Substitutions in a minibinder against a Vibrio DUF2799 protein

The target is a DUF2799 domain-containing protein from Vibrio, or possibly one domain of it.

Target sequence: MKKLLWLVLLGGCANIDMPPTGSPSAWQAFGVQQGEQGKLKITQAQMLKQDEQGLMDEQLYQAYSQGYEQGRQQYCQQSAYLLGVSGKYYLGVCDDINIWFRQDYASGRHSTAGEL

Starting minibinder sequence: SKIHLNGDSDETILEMIDKLKDDPENFHSHIISFLKMLDPEISARKLRQVLKASAKLYLKMVKKYPALFTQAQKREFEDLIRKLLAKEQRLAAQ

Co-folded model of the target and the binder:
Amino acid sequence: MKKLLWLVLLGGCANIDMPPTGSPSAWQAFGVQQGEQGKLKITQAQMLKQDEQGLMDEQLYQAYSQGYEQGRQQYCQQSAYLLGVSGKYYLGVCDDINIWFRQDYASGRHSTAGEL
Amino acid sequence: SKIHLNGDSDETILEMIDKLKDDPENFHSHIISFLKMLDPEISARKLRQVLKASAKLYLKMVKKYPALFTQAQKREFEDLIRKLLAKEQRLAAQ
Repeated sequence: MKKLLWLVLLGGCANIDMPPTGSPSAWQAFGVQQGEQGKLKITQAQMLKQDEQGLMDEQLYQAYSQGYEQGRQQYCQQSAYLLGVSGKYYLGVCDDINIWFRQDYASGRHSTAGEL
Repeated sequence: SKIHLNGDSDETILEMIDKLKDDPENFHSHIISFLKMLDPEISARKLRQVLKASAKLYLKMVKKYPALFTQAQKREFEDLIRKLLAKEQRLAAQ
């Protein structure tokens, strides 16, 4: 795939760029990418709701879920302070495994936002 | 020599920082040097812009090349960011 097309808009929140195939490896890679970016985990119910072509099944969701957890663990190893300094948003995905992540993020965020 | 950014456009500053990514094996030493060589008279606005872009790029490089960065290097970078942000806050209060 060399390029991409942004098919955003339509159906409200069409913000999931799911793999076009039924390949477990493709769904695992999608999960890793989502977790590494700190995005919220998509529930199986949410995926079924977005699965207009009926491709989703338990095997594909488990592949996604395994990849997501791998990516999330890596995302949560970064410096939360530097993430805050960078101005990127933090969606809370590390709070259960690092109770200090949100506080460190807020410290970095406050330092660069020009707040008093 | 010092790096003078106060007359530069925001796009030029971002491009200067982004170019450091082109040499991953030396990226850590280069971004540390870049930040240490900033003009002491840099404006608070320019300093804030530099620090945000630098932090964003550093995190991206660590994610892309995790084996190239030690914990000591990550601490060194974070400590430098904290020091320069304290300077930015002083300049912004003037």

All structures and binding effects described here are computed, and none is measured.

What does R82P do to the starting design? The mutant underperforms in silico by a wide margin. Binder Arg82, in helix 4, rests against target Tyr81, and with proline there the binder cannot be placed reliably on the target. Proline lacks the backbone NH that a helix uses for hydrogen bonding, so it probably distorts helix 4 as well as removing the arginine contact. The starting design remains the current lead.

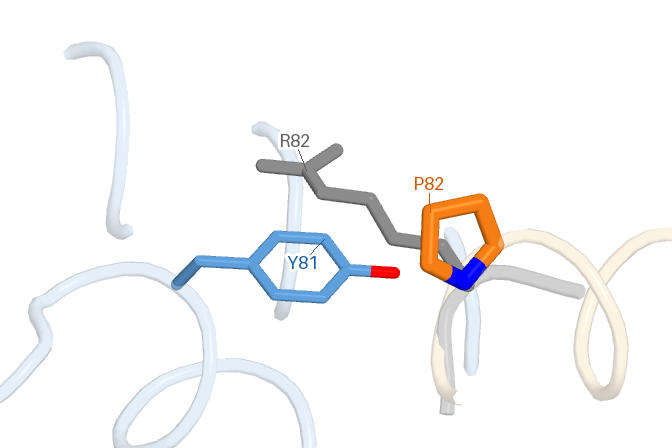
R82P is overlaid on the earlier pose beside target Tyr81, with the old side chain in gray, the new one in orange and the target in blue. In every panel, a dashed line is a polar contact in that particular model; the text counts only contacts that most of the models share.

How does E78K/I81Y fare? It is predicted to weaken binding greatly. In helix 4, binder Glu78 hydrogen-bonds to target Ser79 and lies against target Tyr81 and Leu82, while binder Ile81 meets target Leu82 and Val85. The mutant has no dependable bound arrangement. Lysine cannot accept a hydrogen bond as glutamate can, and tyrosine may be too large for the isoleucine's space, so either substitution could be responsible.

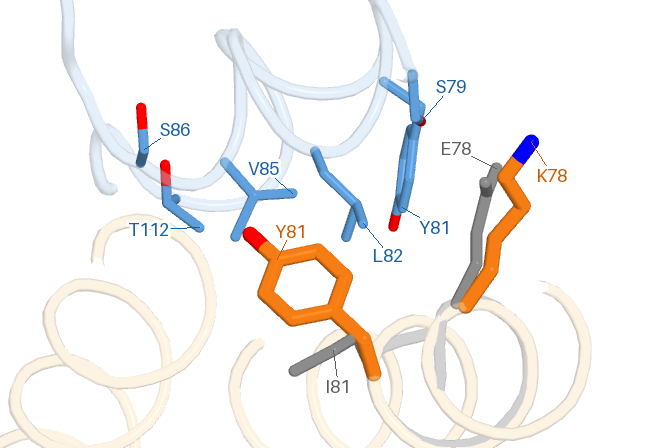
E78K/I81Y is overlaid on the earlier pose near target Ser79, Tyr81, Leu82 and Val85.

What happens with K52V/D79K? The modelled interface deteriorates sharply. Binder Lys52, in helix 3, reaches target Thr112, whereas binder Asp79, in helix 4, has no lasting contact with the target. A short, branched valine may lose that reach, and the charge reversal could act within the binder. With the mutant's placement uncertain, the two effects cannot be separated.

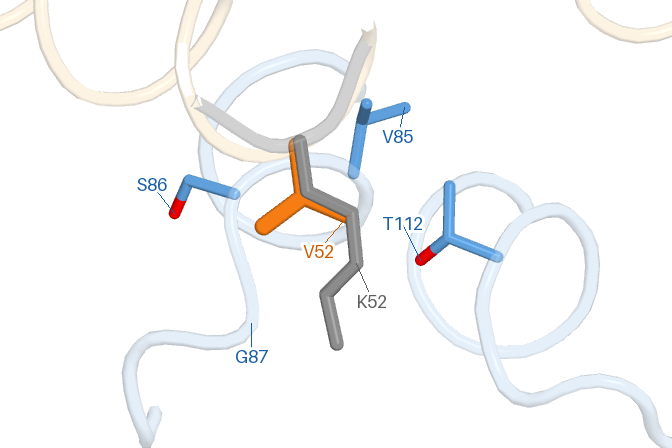
K52V is superimposed on the earlier pose with target Val85, Ser86, Gly87 and Thr112.

What is the effect of L51R? This substitution is predicted to weaken binding severely. Binder Leu51, in helix 3, only grazes target Val85, yet the arginine mutant yields no trustworthy complex. Losing so light a contact hardly explains the result. More plausibly, a long, charged side chain is hard to accommodate beside a nonpolar part of the target, or it upsets the binder's own packing.

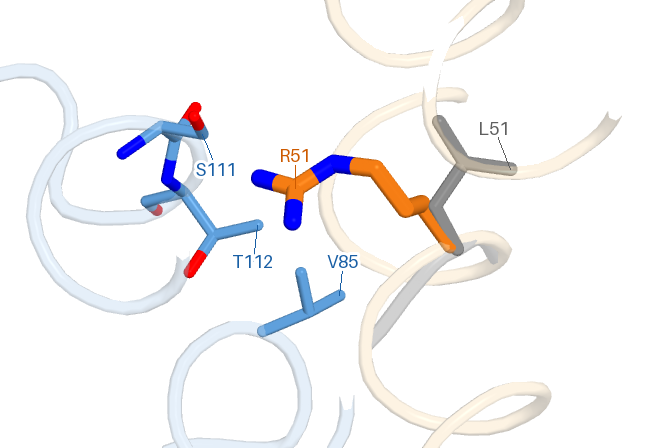
L51R is overlaid on the earlier pose near target Val85, Ser111 and Thr112.

How does L59Y/K63G compare with the current lead? It underperforms heavily in silico. In helix 3, binder Leu59 sits against target Leu82 and Leu83, and binder Lys63 lies along target Glu36 and hydrogen-bonds to its backbone. No clear binding mode emerges for the mutant. Tyrosine may crowd the cluster of leucines, while glycine removes a contacting side chain and tends to loosen helices. Either or both could matter.

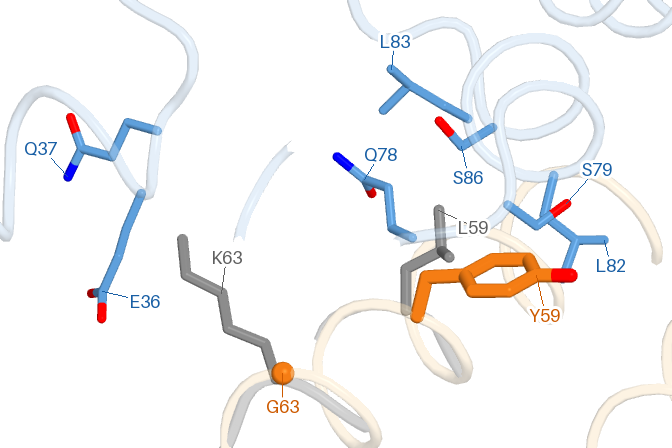
L59Y/K63G is superimposed on the earlier pose near target Glu36, Leu82 and Leu83.

What comes of K60E? The mutant outperforms the starting design in silico. Binder Lys60, in helix 3, has no steady partner on the target, but Glu60 forms a salt bridge with target Lys88. The likely benefit is that a positive charge near that lysine gives way to a complementary negative one. K60E is carried forward, and this mutant becomes the current lead.

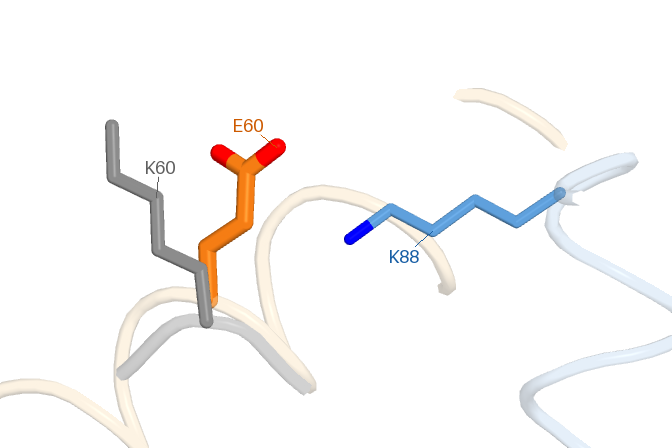
K60E is shown with target Lys88.

What does adding A55L/K63H do? The modelled interface deteriorates greatly. In helix 3 of the current lead, binder Ala55 nestles against target Val85 and Ser86, and binder Lys63 only brushes target Glu36. The mutant cannot be positioned with confidence. Leucine in a space suited to a methyl group could hold the helix away from the target, though this pair alone does not show which substitution is at fault.

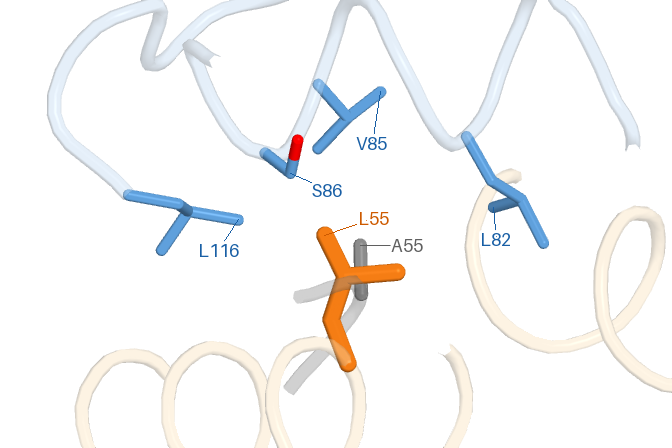
A55L is shown with target Leu82, Val85, Ser86 and Leu116.

And A55V/L59F? A large weakening of binding is predicted. Binder Ala55 and Leu59, a turn apart in helix 3, together cover target Leu82, Leu83, Val85 and Ser86, and the mutant finds no convincing fit. Both replacements are nonpolar but bulkier, which suggests that hydrophobic character is not enough on this surface and that size and shape matter too. Neither is tested alone.

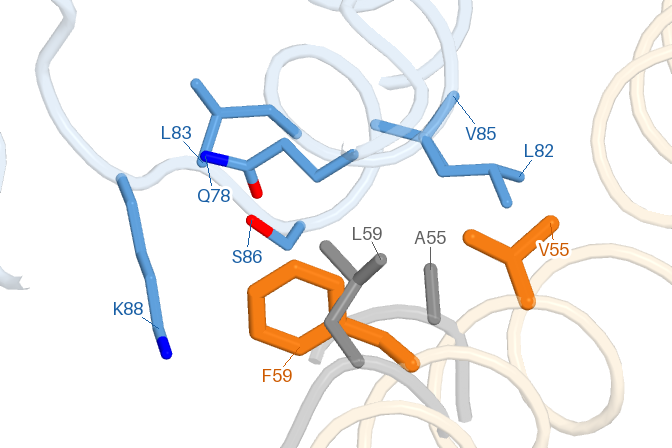
A55V/L59F appears beside target Leu82, Leu83, Val85 and Ser86.

Where does F77M/R82Y stand? It performs about the same as the current lead in silico and is not carried forward. In helix 4, binder Phe77 leans on target Leu82, which Met77 only skims. Binder Tyr82 keeps the arginine's contact with target Tyr81, and binder Ala55 gains one with target Leu82. Small gains and losses may cancel. Arginine appears dispensable at binder position 82, supporting the idea that proline's problem lies in the backbone.

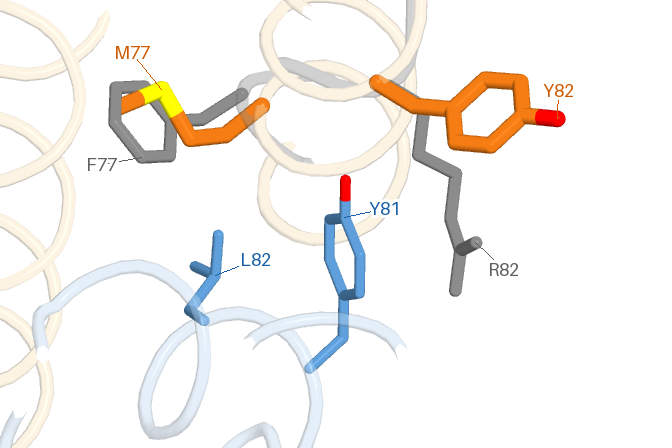
F77M/R82Y is shown with target Tyr81 and Leu82.

How does the design respond to L59M/E78M? It underperforms badly in silico. Binder Leu59 and Glu78 approach target Leu82 from helices 3 and 4, with the glutamate also hydrogen-bonding to target Ser79. The mutant's bound position is unresolved. Methionine is a poor replacement for that polar contact, and it is more flexible than leucine, so a lost hydrogen bond and looser packing are both plausible causes.

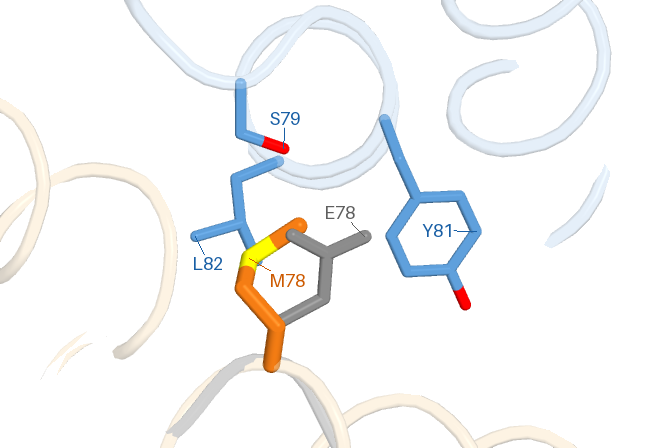
E78M is overlaid on the earlier pose with target Ser79, Tyr81 and Leu82.

What about F77I? It is predicted to weaken binding drastically. Binder Phe77 contacts target Leu82, and with isoleucine no reliable complex is obtained. Since methionine is tolerated here alongside R82Y, loss of the aromatic ring is probably not the whole reason. Isoleucine branches right next to the backbone, a shape that may fit poorly at this point in helix 4.

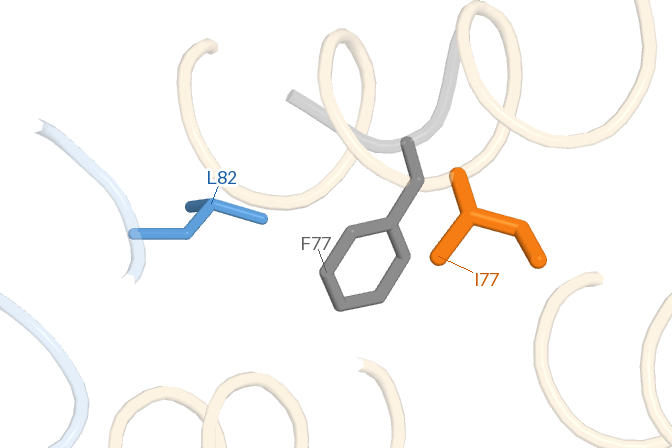
F77I is shown beside target Leu82.

What does K56M/L85V bring? The modelled interface improves. In helix 3, binder Lys56 touches target Ser86 and Lys88, and Met56 keeps the Lys88 contact. In helix 4, binder Leu85 touches target Val85 and Ser111, and the smaller valine keeps only Ser111. Binder Lys52 also loses contact with target Ser86, as does binder Glu78 with target Leu82, so the contacts do not explain the gain. Removing a positive charge beside target Lys88 may help, as may a smaller side chain at binder position 85, but neither is isolated. Both substitutions join K60E in the current lead.

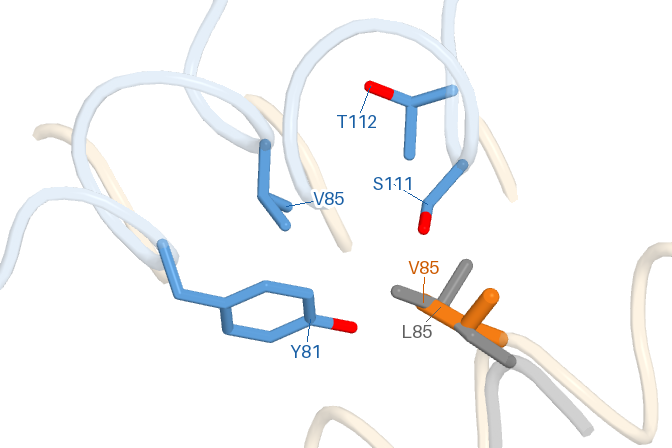
L85V appears with target Tyr81, Val85, Ser111 and Thr112.

How does M56L compare? Predicted binding is essentially unchanged. Binder Met56 lies against target Lys88, and Leu56 touches both that residue and target Ser86. Either uncharged side chain seems able to sit along the hydrocarbon part of the lysine, and the added contact brings no evident advantage. The current lead keeps methionine.

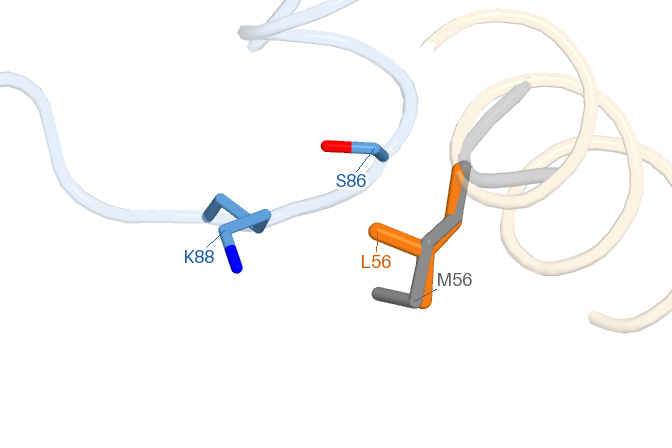
M56L is shown with target Ser86 and Lys88.

What follows from L59Y/V85Q? The mutant underperforms the current lead greatly in silico. The substitutions replace binder Leu59, which meets target Leu82 and Leu83, and binder Val85, which meets target Ser111, and they leave no well-defined complex. Every mutant that replaces Leu59 has fared very poorly, suggesting a close fit for leucine. Each carries a second substitution, however, and here the longer, polar glutamine may contribute.

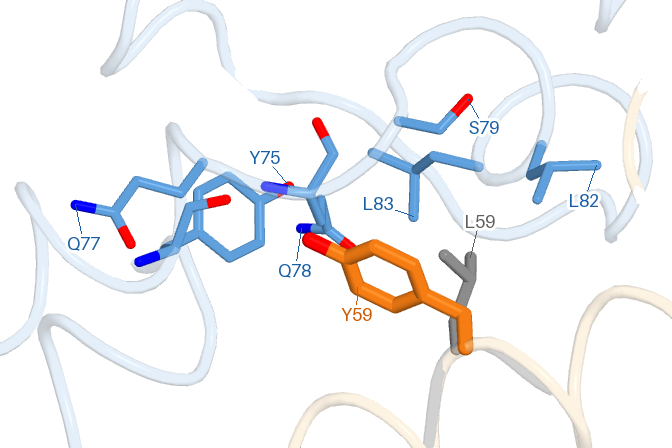
L59Y is superimposed on the earlier pose near target Gln78, Ser79, Leu82 and Leu83.

What does V85R do? It is predicted to weaken binding. Binder Val85 contacts target Ser111, whereas Arg85 lies against target Val85 and hydrogen-bonds to the backbone of target Gly108. Meanwhile binder Arg48 and Lys52, in helix 3, both lose contact with target Thr112. The long arginine may make its own bond at the expense of the neighbouring helix, so a new hydrogen bond need not be a net gain. Valine stays.

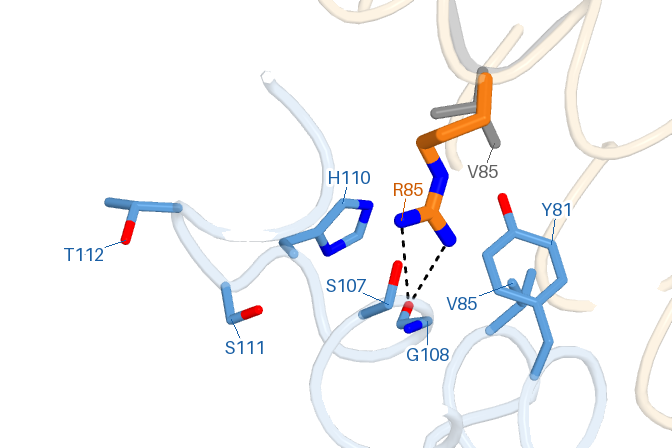
V85R is shown among target Val85, Gly108, Ser111 and Thr112.

How does K52R/F77N turn out? The mutant is roughly level with the current lead in silico. Binder Lys52 touches target Thr112, while Arg52 keeps that contact, hydrogen-bonds to the threonine's backbone and also reaches target Ser86 and Leu116. Binder Asn77 retains only a trace of the phenylalanine's contact with target Leu82. A gain in helix 3 may offset a loss in helix 4, or both may matter little. Neither substitution is kept.

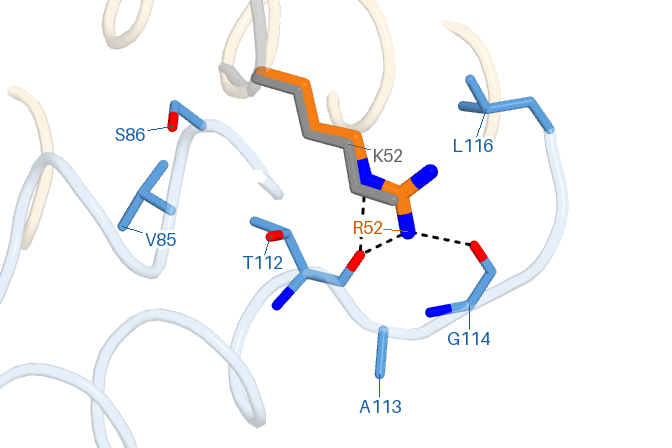
K52R is shown near target Ser86, Thr112 and Leu116, with the earlier binder overlaid on the new pose.

What is the result of Q49L/K63H? The pair is predicted to strengthen binding. Binder Gln49, in helix 3, has no persistent target contact, but Leu49 makes a nonpolar one with target Leu116. Binder Arg45 and Arg48 also gather around that leucine, and binder Lys52 gains a hydrogen bond to target Thr112. Farther along the helix, binder Lys63 hydrogen-bonds to the backbone of target Glu36, whereas His63 rests against Glu36 and hydrogen-bonds to target Gln74.

Helix 3 thus appears better secured at both ends of its contact surface, although the credit cannot be divided. Histidine's acceptability here also points to A55L as the likelier problem in A55L/K63H. Both Q49L and K63H enter the current lead.

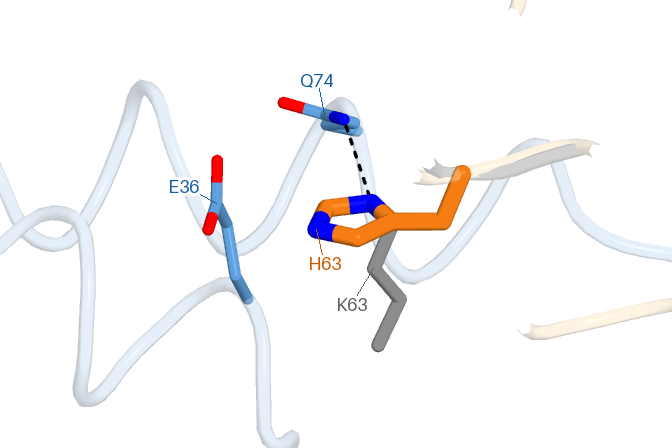
K63H is shown with target Glu36 and Gln74.

What happens with M56K/Q89K? The modelled interface is about as good as before. Binder Gln89, in helix 4, scarcely reaches target Ser111, while Lys89 lies against it and hydrogen-bonds to the backbones of target His110 and Ser111. Binder Glu78 also regains contact with target Leu82. On the other hand, binder Lys56 only grazes target Ser86 and Lys88, both of which Met56 rests against, and the hydrogen bonds from binder Lys52 to target Thr112 and from binder His63 to target Gln74 disappear. These changes seem to balance, and the current lead is retained.

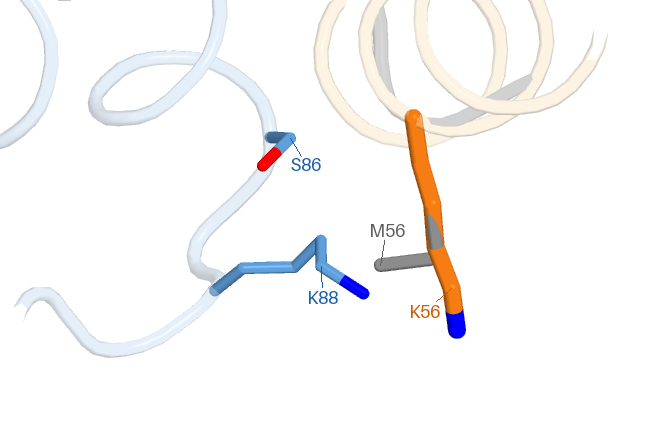
M56K is shown with target Ser86 and Lys88, with the earlier binder overlaid on the new pose.

Which design is best overall? The one carrying Q49L/K56M/K60E/K63H/L85V, which far outperforms the starting design in silico and has a confidently predicted interface.

Its sequence: SKIHLNGDSDETILEMIDKLKDDPENFHSHIISFLKMLDPEISARKLRLVLKASAMLYLEMVHKYPALFTQAQKREFEDLIRKLVAKEQRLAAQ

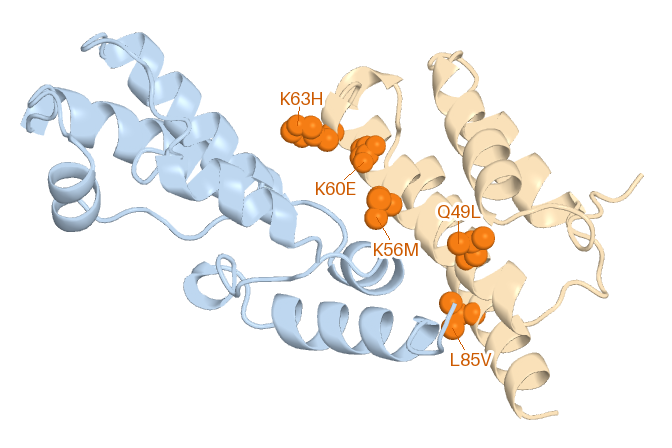
The whole final complex is shown with the target in pale blue, the binder in pale orange and the side chains that differ from the start as orange spheres.

What does this target want from a binder? The predictions favor closely fitted nonpolar side chains over the target helix bearing Leu82, Leu83, Val85 and Ser86. The binder supplies a small Ala55 and a leucine at 59 from helix 3, with Phe77 and Ile81 from helix 4. Beside them, binder Glu78 provides a hydrogen-bonding partner for target Ser79, and binder position 82 can meet target Tyr81 with arginine or tyrosine.

Around that centre, the predictions favor binder Leu49 against target Leu116, long basic side chains at binder positions 48 and 52 along target Thr112 and the following loop, binder His63 near target Glu36 and Gln74, and a compact binder Val85 at target Ser111. Near target Lys88 they favor glutamate at binder position 60, although its salt bridge is not among the final design's steady contacts, and accept either methionine or leucine at 56. Several of these preferences rest on paired substitutions.

The clearest things to avoid in the binder, each modelled alone, are proline at 82, arginine at 51 or 85, and isoleucine at 77. With less certainty, the paired predictions also argue against enlarging Ala55 or Ile81, replacing Leu59 or Glu78, and shortening Lys52 to valine.